The target is a bacterial multi-ubiquitin domain-containing protein.

Target sequence: MYGSEEGPVPDDKDKLGDKDRSDDKDRIAIIVNGRERIVTSEEISFKEVLELAFNPVPSGSNWEFTVTYRNGAGRPPDGSLRPGGEVKVKDGTVFNATATDKS

Starting nanobody, numbered sequentially along the chain: EVQLVESGGGLVQAGGSLRLSCAASGFTVGDYLMDWYRQAPGKQRVVVASILASGKTAYSNSVKGRFTISRDNAKNTVYLQMNSLKPEDTAVYYCAALITDDDGETEEYWGQGTQVTVSS

The predicted pose of the binder on its target:
């Protein structure tokens, strides 16, 4: 990884300075239930998608959640995100989350 | 009833600063994801800053490093500190909340907006 690029290129994985760059990661624009959201992580969890989709996330034993995604950065690029799972994201990744009360 | 009231907009010279406030009622801002959007003349409304219930923040590339979103839960208010303002920041700024009720139904609430004008 010694082929660092010249100039201010924020997409490079390697740091060019002495600072901790974990807070300087590129911002990724995703869509959750039709609303644009900005995230700073390349992966997003099931729980994190729910927290972006619902305010607050419905709680209680009768609630079920379904999360689907399109245009993800990983394989497969479309699919379902299951509890405990994560999806790699890029600009334009789309999530749809549904909350269903089974009672 | 949920209400959001923005204030703090105005006319400012390029390079200057403004602090916008969004006073909320009908819910507790600290429990909710809150957004600032802006709409420049002739353009679509876009998100510029967000704060999650966890306190995590996110910013659009156009404002990162210059704007800071924060909240004061005791005052039930969300703020947008805007520094190093540019003429391109001229817009109506809106505070927004997405609120999910006990039945799992989600509604969007918006303030009426506050005008920010940055002169060169």
């Amino acid at each position: 990884m010694y082929g660092s690029e010249e100039g201010p290129v924020p997409d490079d994985k390697d740091k060019l300075g002495d600072k901790d760059r974990s807070d300087d990661k590129d911002r990724i624009a995703i869509i959750v239930n039709g609303r644009e959201r900005i995230v700073t992580s390349e992966e997003i969890s099931f729980k994190e998608v729910l927290e972006l989709a619902f305010n607050p996330v419905p709680s209680g034993s009768n609630w079920e959640f379904t999360v689907t995604y399109r245009n993800g950065a990983g394989r497969p690029p479309d699919g379902s995100l299951r509890p405990g799972g994560e999806v790699k994201v890029k600009d334009g990744t789309v999530f749809n989350a549904t909350a269903t009360d089974k009672s | 009833e949920v209400q959001l009231v923005e204030s703090g907009g105005g006319l400012v010279q390029a390079g200057g600063s403004l602090r916008l406030s969004c006073a909320a009622s009908g819910f507790t801002v600290g429990d909710y994801l809150m957004d600032w959007y802006r709409q420049a003349p002739g353009k679509q409304r876009v998100v510029v800053a967000s704060i999650l219930a966890s306190g995590k923040t996110a910013y659009s590339n156009s404002v990162k490093g210059r704007f800071t979103i924060s909240r004061d839960n005791a005052k039930n208010t969300v703020y947008l500190q805007m520094n190093s303002l540019k003429p391109e920041d001229t817009a109506v700024y809106y505070c927004a909340a997405l609120i999910t009720d006990d039945d799992g139904e989600t509604e969007e609430y918006w303030g009426q907006g506050t005008q920010v004008t940055v002169s060169s």

All structures and changes in binding described here are computed predictions, and none has been measured.

The first round makes the mutation p.Glu108Asp in the binder's CDR3, where Glu108 lies against target Arg35 and forms a salt bridge with it. Carrying this mutation, the nanobody is predicted to bind more strongly than the starting design, and it becomes the baseline. Asp108 keeps both the packing and the salt bridge, so the contacts alone do not explain the gain. A side chain shorter by one methylene may hold the same charge in place with less loss of flexibility.

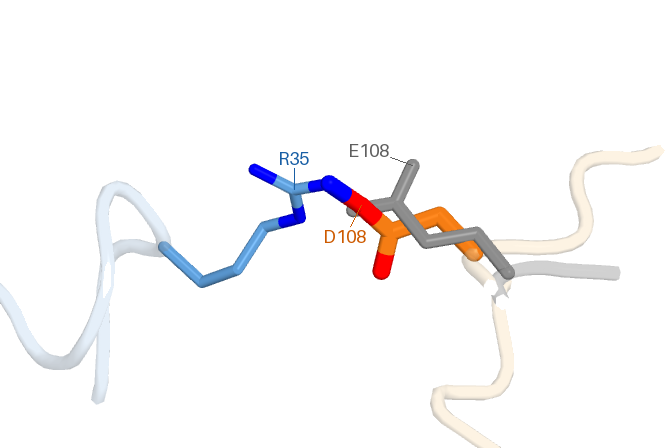
The p.Glu108Asp site beside target Arg35, with the old side chain in gray, the new one in orange and target residues in blue. The close-ups each come from a single predicted structure, whose polar contacts are dashed; a bond that most other predictions lack is treated as absent in the text.

Round two pairs p.Leu33Asp in CDR1 with p.Glu105Ile in CDR3. Leu33 has a backbone hydrogen bond to target Asn55, while Glu105 has no lasting contact. Given these mutations, predicted binding rises, and both enter the baseline. Asp33 rests against Asn55 and forms a salt bridge with target Arg37, which binder Asp35 gives up. Binder Tyr37 gains a hydrogen bond to target Arg35, and binder Leu98 now meets target Phe54. Ile105 stays clear of the target, making the new charge pair the likelier cause, although the mutations are not tested separately.

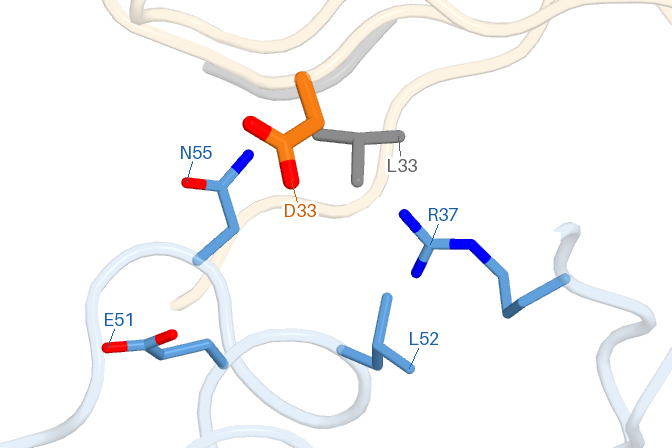
The p.Leu33Asp site with target Arg37, Glu51, Leu52 and Asn55.

Round three combines p.Lys56Tyr in CDR2 with p.Ile99Glu in CDR3. Lys56 has no regular partner on the target, and Ile99 only grazes target Asn55. Predicted binding after the pair is greatly reduced, so the baseline stands. The variant cannot be placed on the target with confidence, which leaves no contacts to explain the loss or to assign it to either mutation.

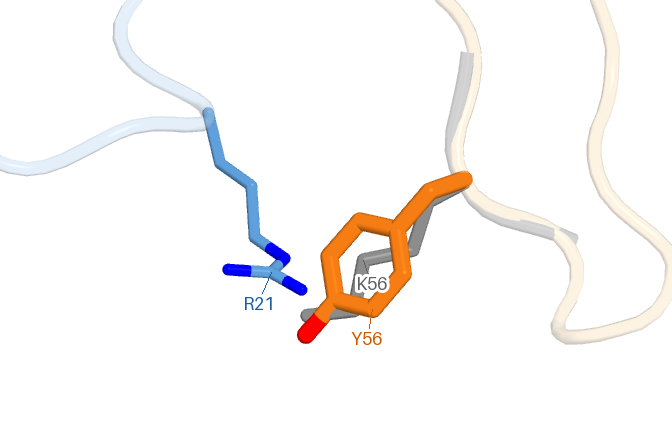
The p.Lys56Tyr site near target Arg21, with the variant laid onto the earlier design's pose.

Round four introduces p.Ala58Leu in CDR2, where the alanine's methyl group sits against target Ile38. Put simply, the mutation is expected to make the binder stick more tightly, and it is kept. Leu58 meets the same isoleucine, while binder Lys64 loses a hydrogen bond to the backbone of target Asp23. The larger aliphatic side chain probably covers more of the nonpolar surface of Ile38, enough to outweigh that loss.

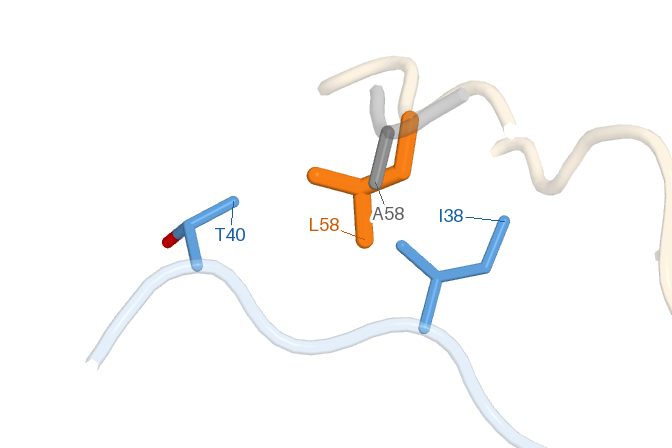
The p.Ala58Leu site with target Ile38 and Thr40.

Round five makes two CDR3 mutations, p.Leu98Asp and p.Gly104Gln. Leu98 nestles among target Arg35, Ala53, Phe54 and Asn55, with a backbone hydrogen bond to the last; Gly104 brushes target Pro58 and Trp63. The computed affinity turns out far lower, and neither is kept.

Asp98 retains the hydrogen bond and forms salt bridges with target Arg35 and Arg37, but no longer packs along Ala53 to Asn55. Gln104 settles on Pro58 and Trp63. Elsewhere in the binder, Asp35 takes over the Arg37 bridge from Asp33, and Thr100 loses target Pro56 and Pro58. The new salt bridges apparently cannot repay the lost packing and the cost of stripping water from a carboxylate, though either mutation could be responsible.

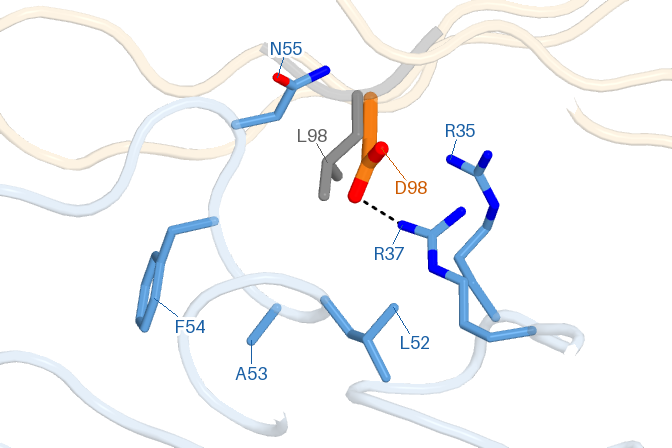
The p.Leu98Asp site with target Arg35, Arg37 and Leu52 to Asn55.

Round six tests p.Tyr32Phe in CDR1 with p.Ala96Ser in CDR3. Tyr32 leans on target Asn55, and Ala96 makes no consistent contact. According to the prediction, this variant binds about as well as the baseline, which stays in place. Phe32 still leans on Asn55, suggesting that the hydroxyl is not needed for this contact. Ser96 adds a hydrogen bond to target Arg35, perhaps worth no more than the bonds to water it replaces.

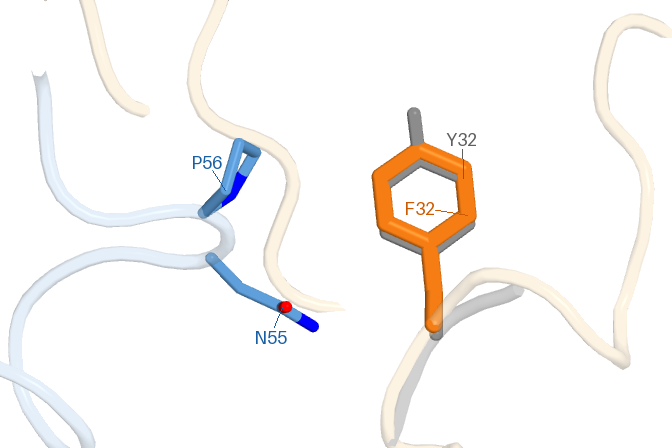
The p.Tyr32Phe site with target Asn55 and Pro56.

Round seven brings p.Ala97Glu and p.Thr100Tyr into CDR3. Ala97 has no stable contact, whereas Thr100 fits against target Phe54, Asn55, Pro56 and Pro58 and hydrogen-bonds to the Asn55 backbone through both its main chain and its side chain. With these mutations, the nanobody is predicted to be a much weaker binder, and both are dropped. It adopts a different pose, with Tyr100 against target Phe46, Leu50, Phe65 and Pro83, and Glu97 without a partner. The ring may be too large for the threonine's niche, although the added charge could also disturb CDR3.

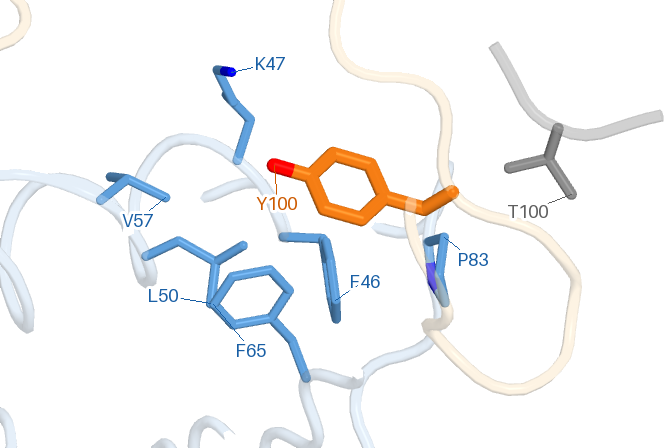
The p.Thr100Tyr site with target residues including Phe46, Leu50, Phe65 and Pro83, the old binder laid onto the new pose.

Round eight applies p.Asp31Asn to a CDR1 residue with no persistent target contact. Given this mutation, modelled binding stays roughly level, and the baseline is retained. Asn31 just reaches target Asn55, and binder Val46 slips off target Glu36. The charge at this peripheral position seems to matter little.

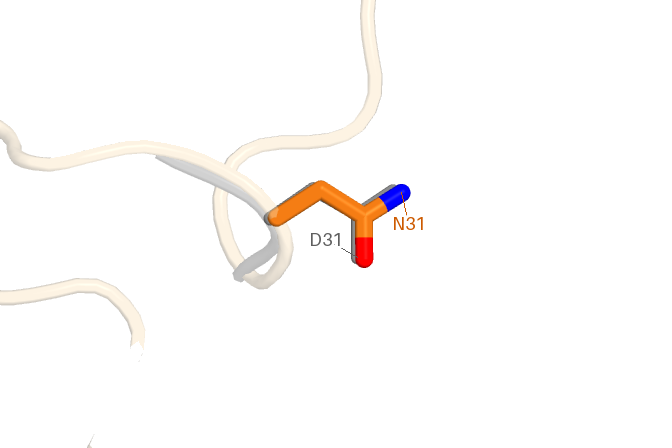
The p.Asp31Asn site, with no target residue close enough to be drawn.

Round nine changes the neighbouring residue, likewise out of regular contact, with p.Gly30Ser. Predicted binding afterwards is essentially unchanged, and the mutation is not adopted. Ser30 finds no partner either, so its small side chain presumably neither helps nor obstructs.

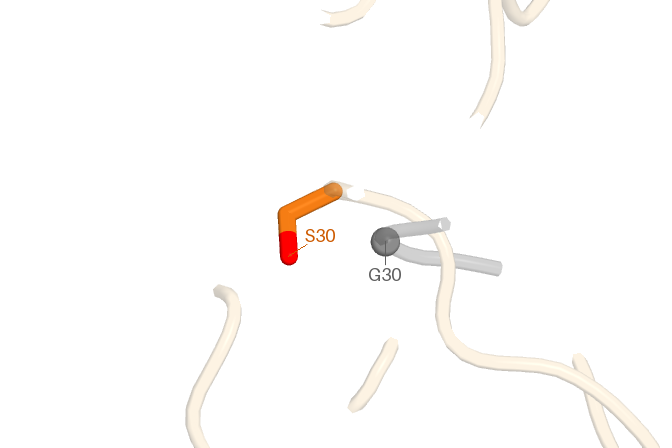
The p.Gly30Ser site, with no target residue near enough to appear.

Round ten couples p.Leu98Val with p.Ile99Tyr. Leu98 packs against target Arg35 and Ala53 to Asn55, while Ile99 has only a glancing contact with Asn55. In short, the pair is expected to loosen the binder's hold, and it is discarded. Val98 keeps Arg35, Asn55 and the backbone hydrogen bond but loses Ala53 and Phe54. Tyr99 touches no more than isoleucine does, and binder Val46 leaves target Glu36. Valine is plausibly too short to reach the nonpolar patch, although Tyr99 may share the blame.

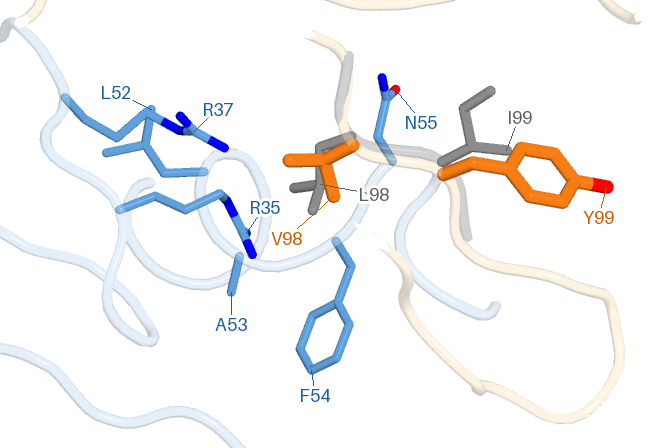
The p.Leu98Val and p.Ile99Tyr sites with target Arg35, Arg37 and Leu52 to Asn55.

Round eleven makes p.Asp33Asn, at the residue that forms a salt bridge with target Arg37. The predicted affinity comes out lower, so Asp33 stays. Asn33 lacks the bridge and instead lies against target Asn55, with a backbone hydrogen bond to it. Binder Asn61 gains contact with target Asp26, and binder Val46 loses target Glu36. Because the amide is nearly the same size as the carboxylate, this single mutation points to negative charge as the useful property here.

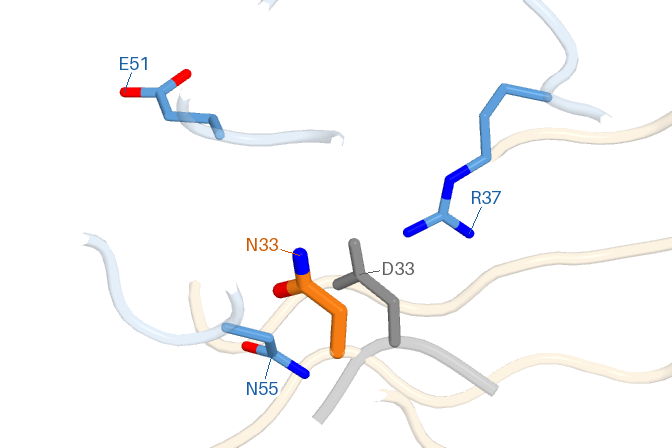
The p.Asp33Asn site with target Arg37, Glu51 and Asn55.

Round twelve combines p.Asp102Ile and p.Gly104Val in CDR3. Both original residues skim target Trp63, and Gly104 also skims target Pro58. By the prediction, the variant binds worse than the baseline, and it is set aside. Ile102 has no firm contact, while Val104 presses on target Phe54, Pro58 and Trp63. As in round five, binder Thr100 loses target Pro56 and Pro58. A side chain at 104 may compete with Thr100 for this surface, though the effect of Ile102 cannot be separated out.

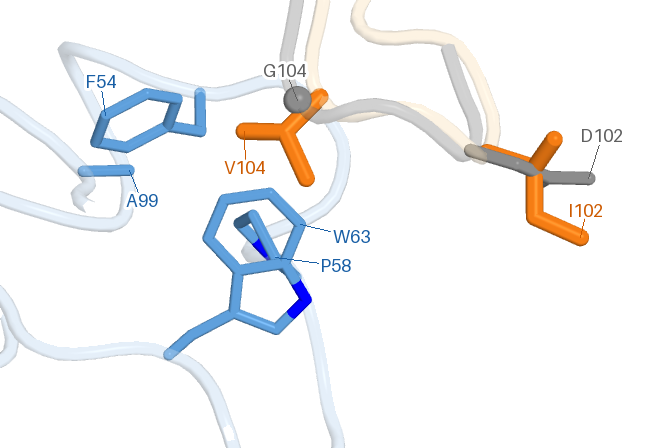
The p.Gly104Val and p.Asp102Ile sites with target Phe54, Pro58, Trp63 and Ala99.

Round thirteen joins p.Asp102Pro with p.Glu107Thr, also in CDR3. Asp102 lightly touches target Trp63, and Glu107 has no sustained contact. Carrying both, the nanobody is predicted to be a stronger binder, and it becomes the baseline. The contacts offer no explanation, since Pro102 is just as marginal and Thr107 remains unengaged. Proline might stiffen the loop in a useful shape, or shedding negative charge might help, but neither mutation can be credited alone.

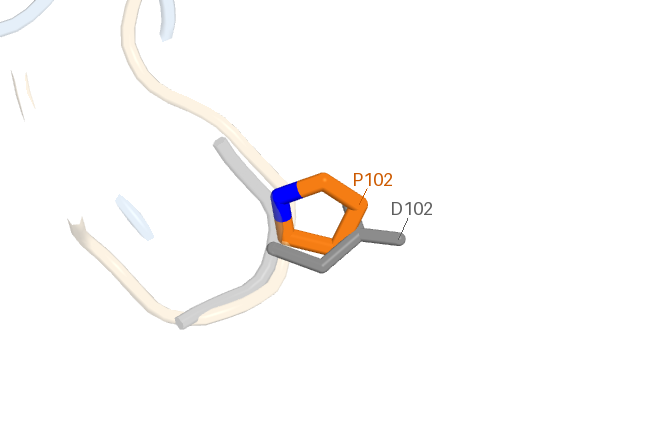
The p.Asp102Pro site, with no target residue close enough to be shown.

Round fourteen places p.Thr106Trp in CDR3, where the threonine has only faint contact with target Ala53 and Phe54. With this mutation, computed binding drops sharply, and Thr106 is retained. Trp106 lies against target Phe54, Asn55 and Pro58, but binder Leu98 loses both Phe54 and its backbone hydrogen bond to Asn55, and binder Tyr37 no longer packs against target Arg35. The bulky indole appears to win its contacts by displacing more valuable ones.

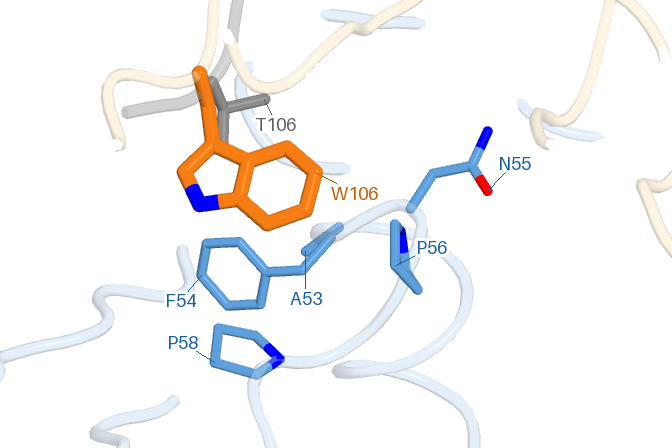
The p.Thr106Trp site with target Ala53 to Pro56 and Pro58.

Round fifteen reverses a CDR3 charge with p.Asp103Lys, at a residue that only brushes target Trp63. Modelled binding after the mutation is about the same, and the baseline is unaltered. Lys103 brushes Trp63 in turn, and binder Tyr37 loses its packing against target Arg35. Neither charge has a salt-bridge partner on the target, which may be why the sign makes little difference.

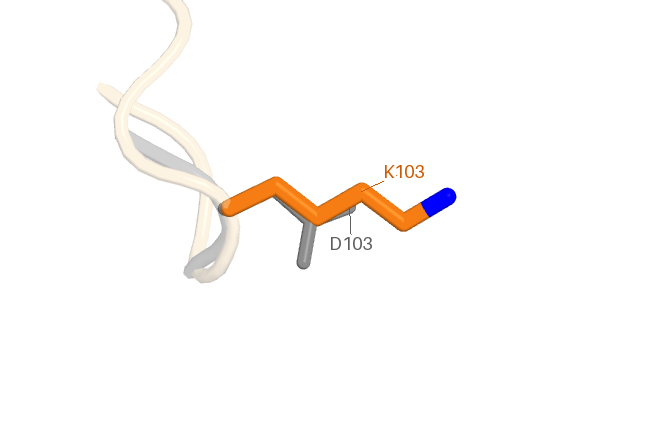
The p.Asp103Lys site, with no target residue near enough to be drawn.

Round sixteen pairs p.Tyr59Gly in CDR2 with p.Thr100Asn. Tyr59 makes a backbone hydrogen bond to target Arg27, and Thr100 packs and hydrogen-bonds along the target loop around Asn55. Put plainly, the mutations are expected to make the binder stick far less tightly, and neither is carried forward. No reliable pose emerges, so there are no new contacts to interpret. Asparagine may fit the loop less well than the branched threonine, glycine may loosen the CDR2 backbone, or both.

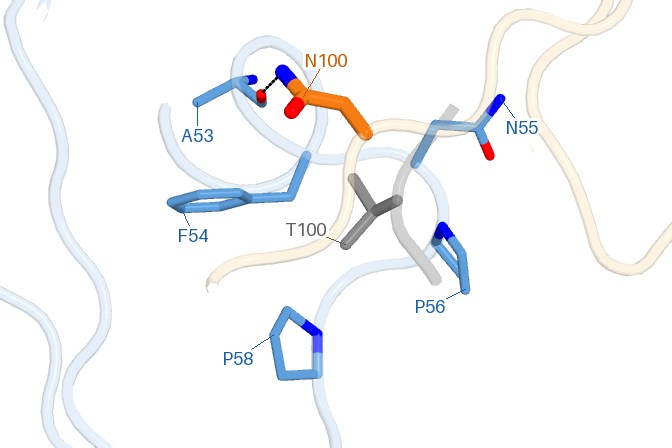
The p.Thr100Asn site with target Ala53 to Pro56 and Pro58.

Round seventeen tries p.Tyr32Thr with p.Gly104Met. Tyr32 rests on target Asn55, and Gly104 sits at the fringe of target Pro58 and Trp63. The predicted affinity proves lower, and the baseline holds. Thr32 scarcely reaches Asn55, while Met104 spreads over target Phe54, Pro58, Trp63, Phe65 and Ala99. Binder Thr100, Tyr37 and Lys64 lose their packing against target Pro56, Arg35 and Arg27, respectively. Crowding from position 104 is again a plausible cause, but so is the missing ring at 32.

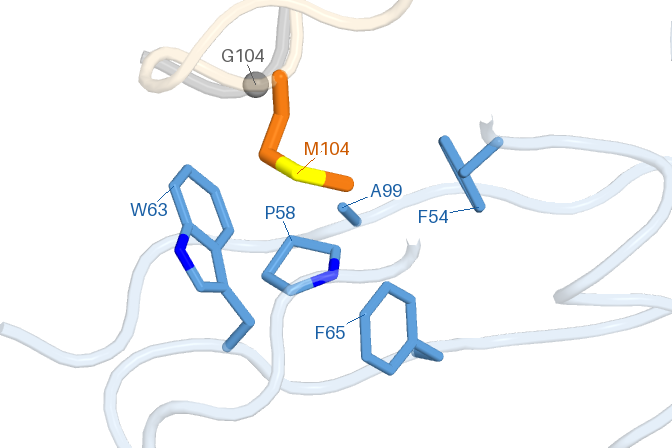
The p.Gly104Met site with target Phe54, Pro58, Trp63, Phe65 and Ala99.

The best design overall is the baseline from round thirteen, carrying p.Leu33Asp, p.Ala58Leu, p.Asp102Pro, p.Glu105Ile, p.Glu107Thr and p.Glu108Asp. It is predicted to bind far better than the starting nanobody, and its interface is modelled with moderate confidence.

Final sequence: EVQLVESGGGLVQAGGSLRLSCAASGFTVGDYDMDWYRQAPGKQRVVVASILASGKTLYSNSVKGRFTISRDNAKNTVYLQMNSLKPEDTAVYYCAALITDPDGITTDYWGQGTQVTVSS

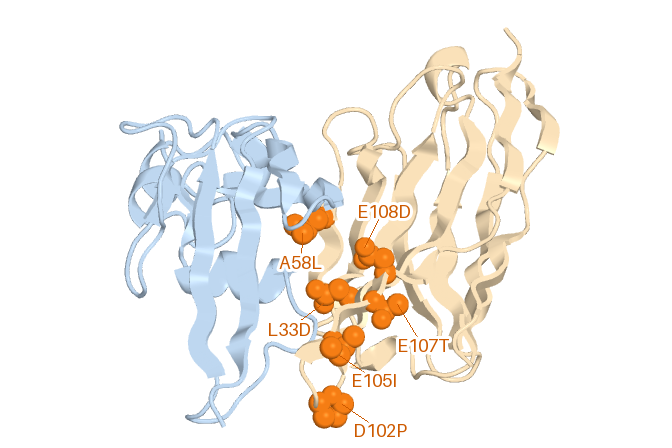
The whole final complex, with the target in pale blue, the binder in pale orange and side chains that differ from the start as orange spheres.

Against this target, the predictions favor short acidic side chains facing the strand arginines: binder Asp33 for target Arg37, and binder Asp108, supported by Asp35 and Tyr37, for target Arg35. Target Ile38 is better served by leucine than by alanine at binder position 58, alongside framework Val47. Binder Tyr59 and Asn61 add hydrogen bonds to target Arg27.

Along target Ala53 to Pro58, the favored binder has a leucine at 98 to reach Ala53 and Phe54, a compact threonine at 100 to bond with the Asn55 backbone, and probably an aromatic ring at 32. These preferences are less certain because they rest on paired mutations, as does the benefit of Pro102 with Thr107.

The predictions argue against neutralizing binder Asp33, shortening Leu98, replacing Thr100, or adding bulk at Gly104 or Thr106. Extra contacts are a poor trade when they come at the expense of those that Leu98 and Thr100 already make.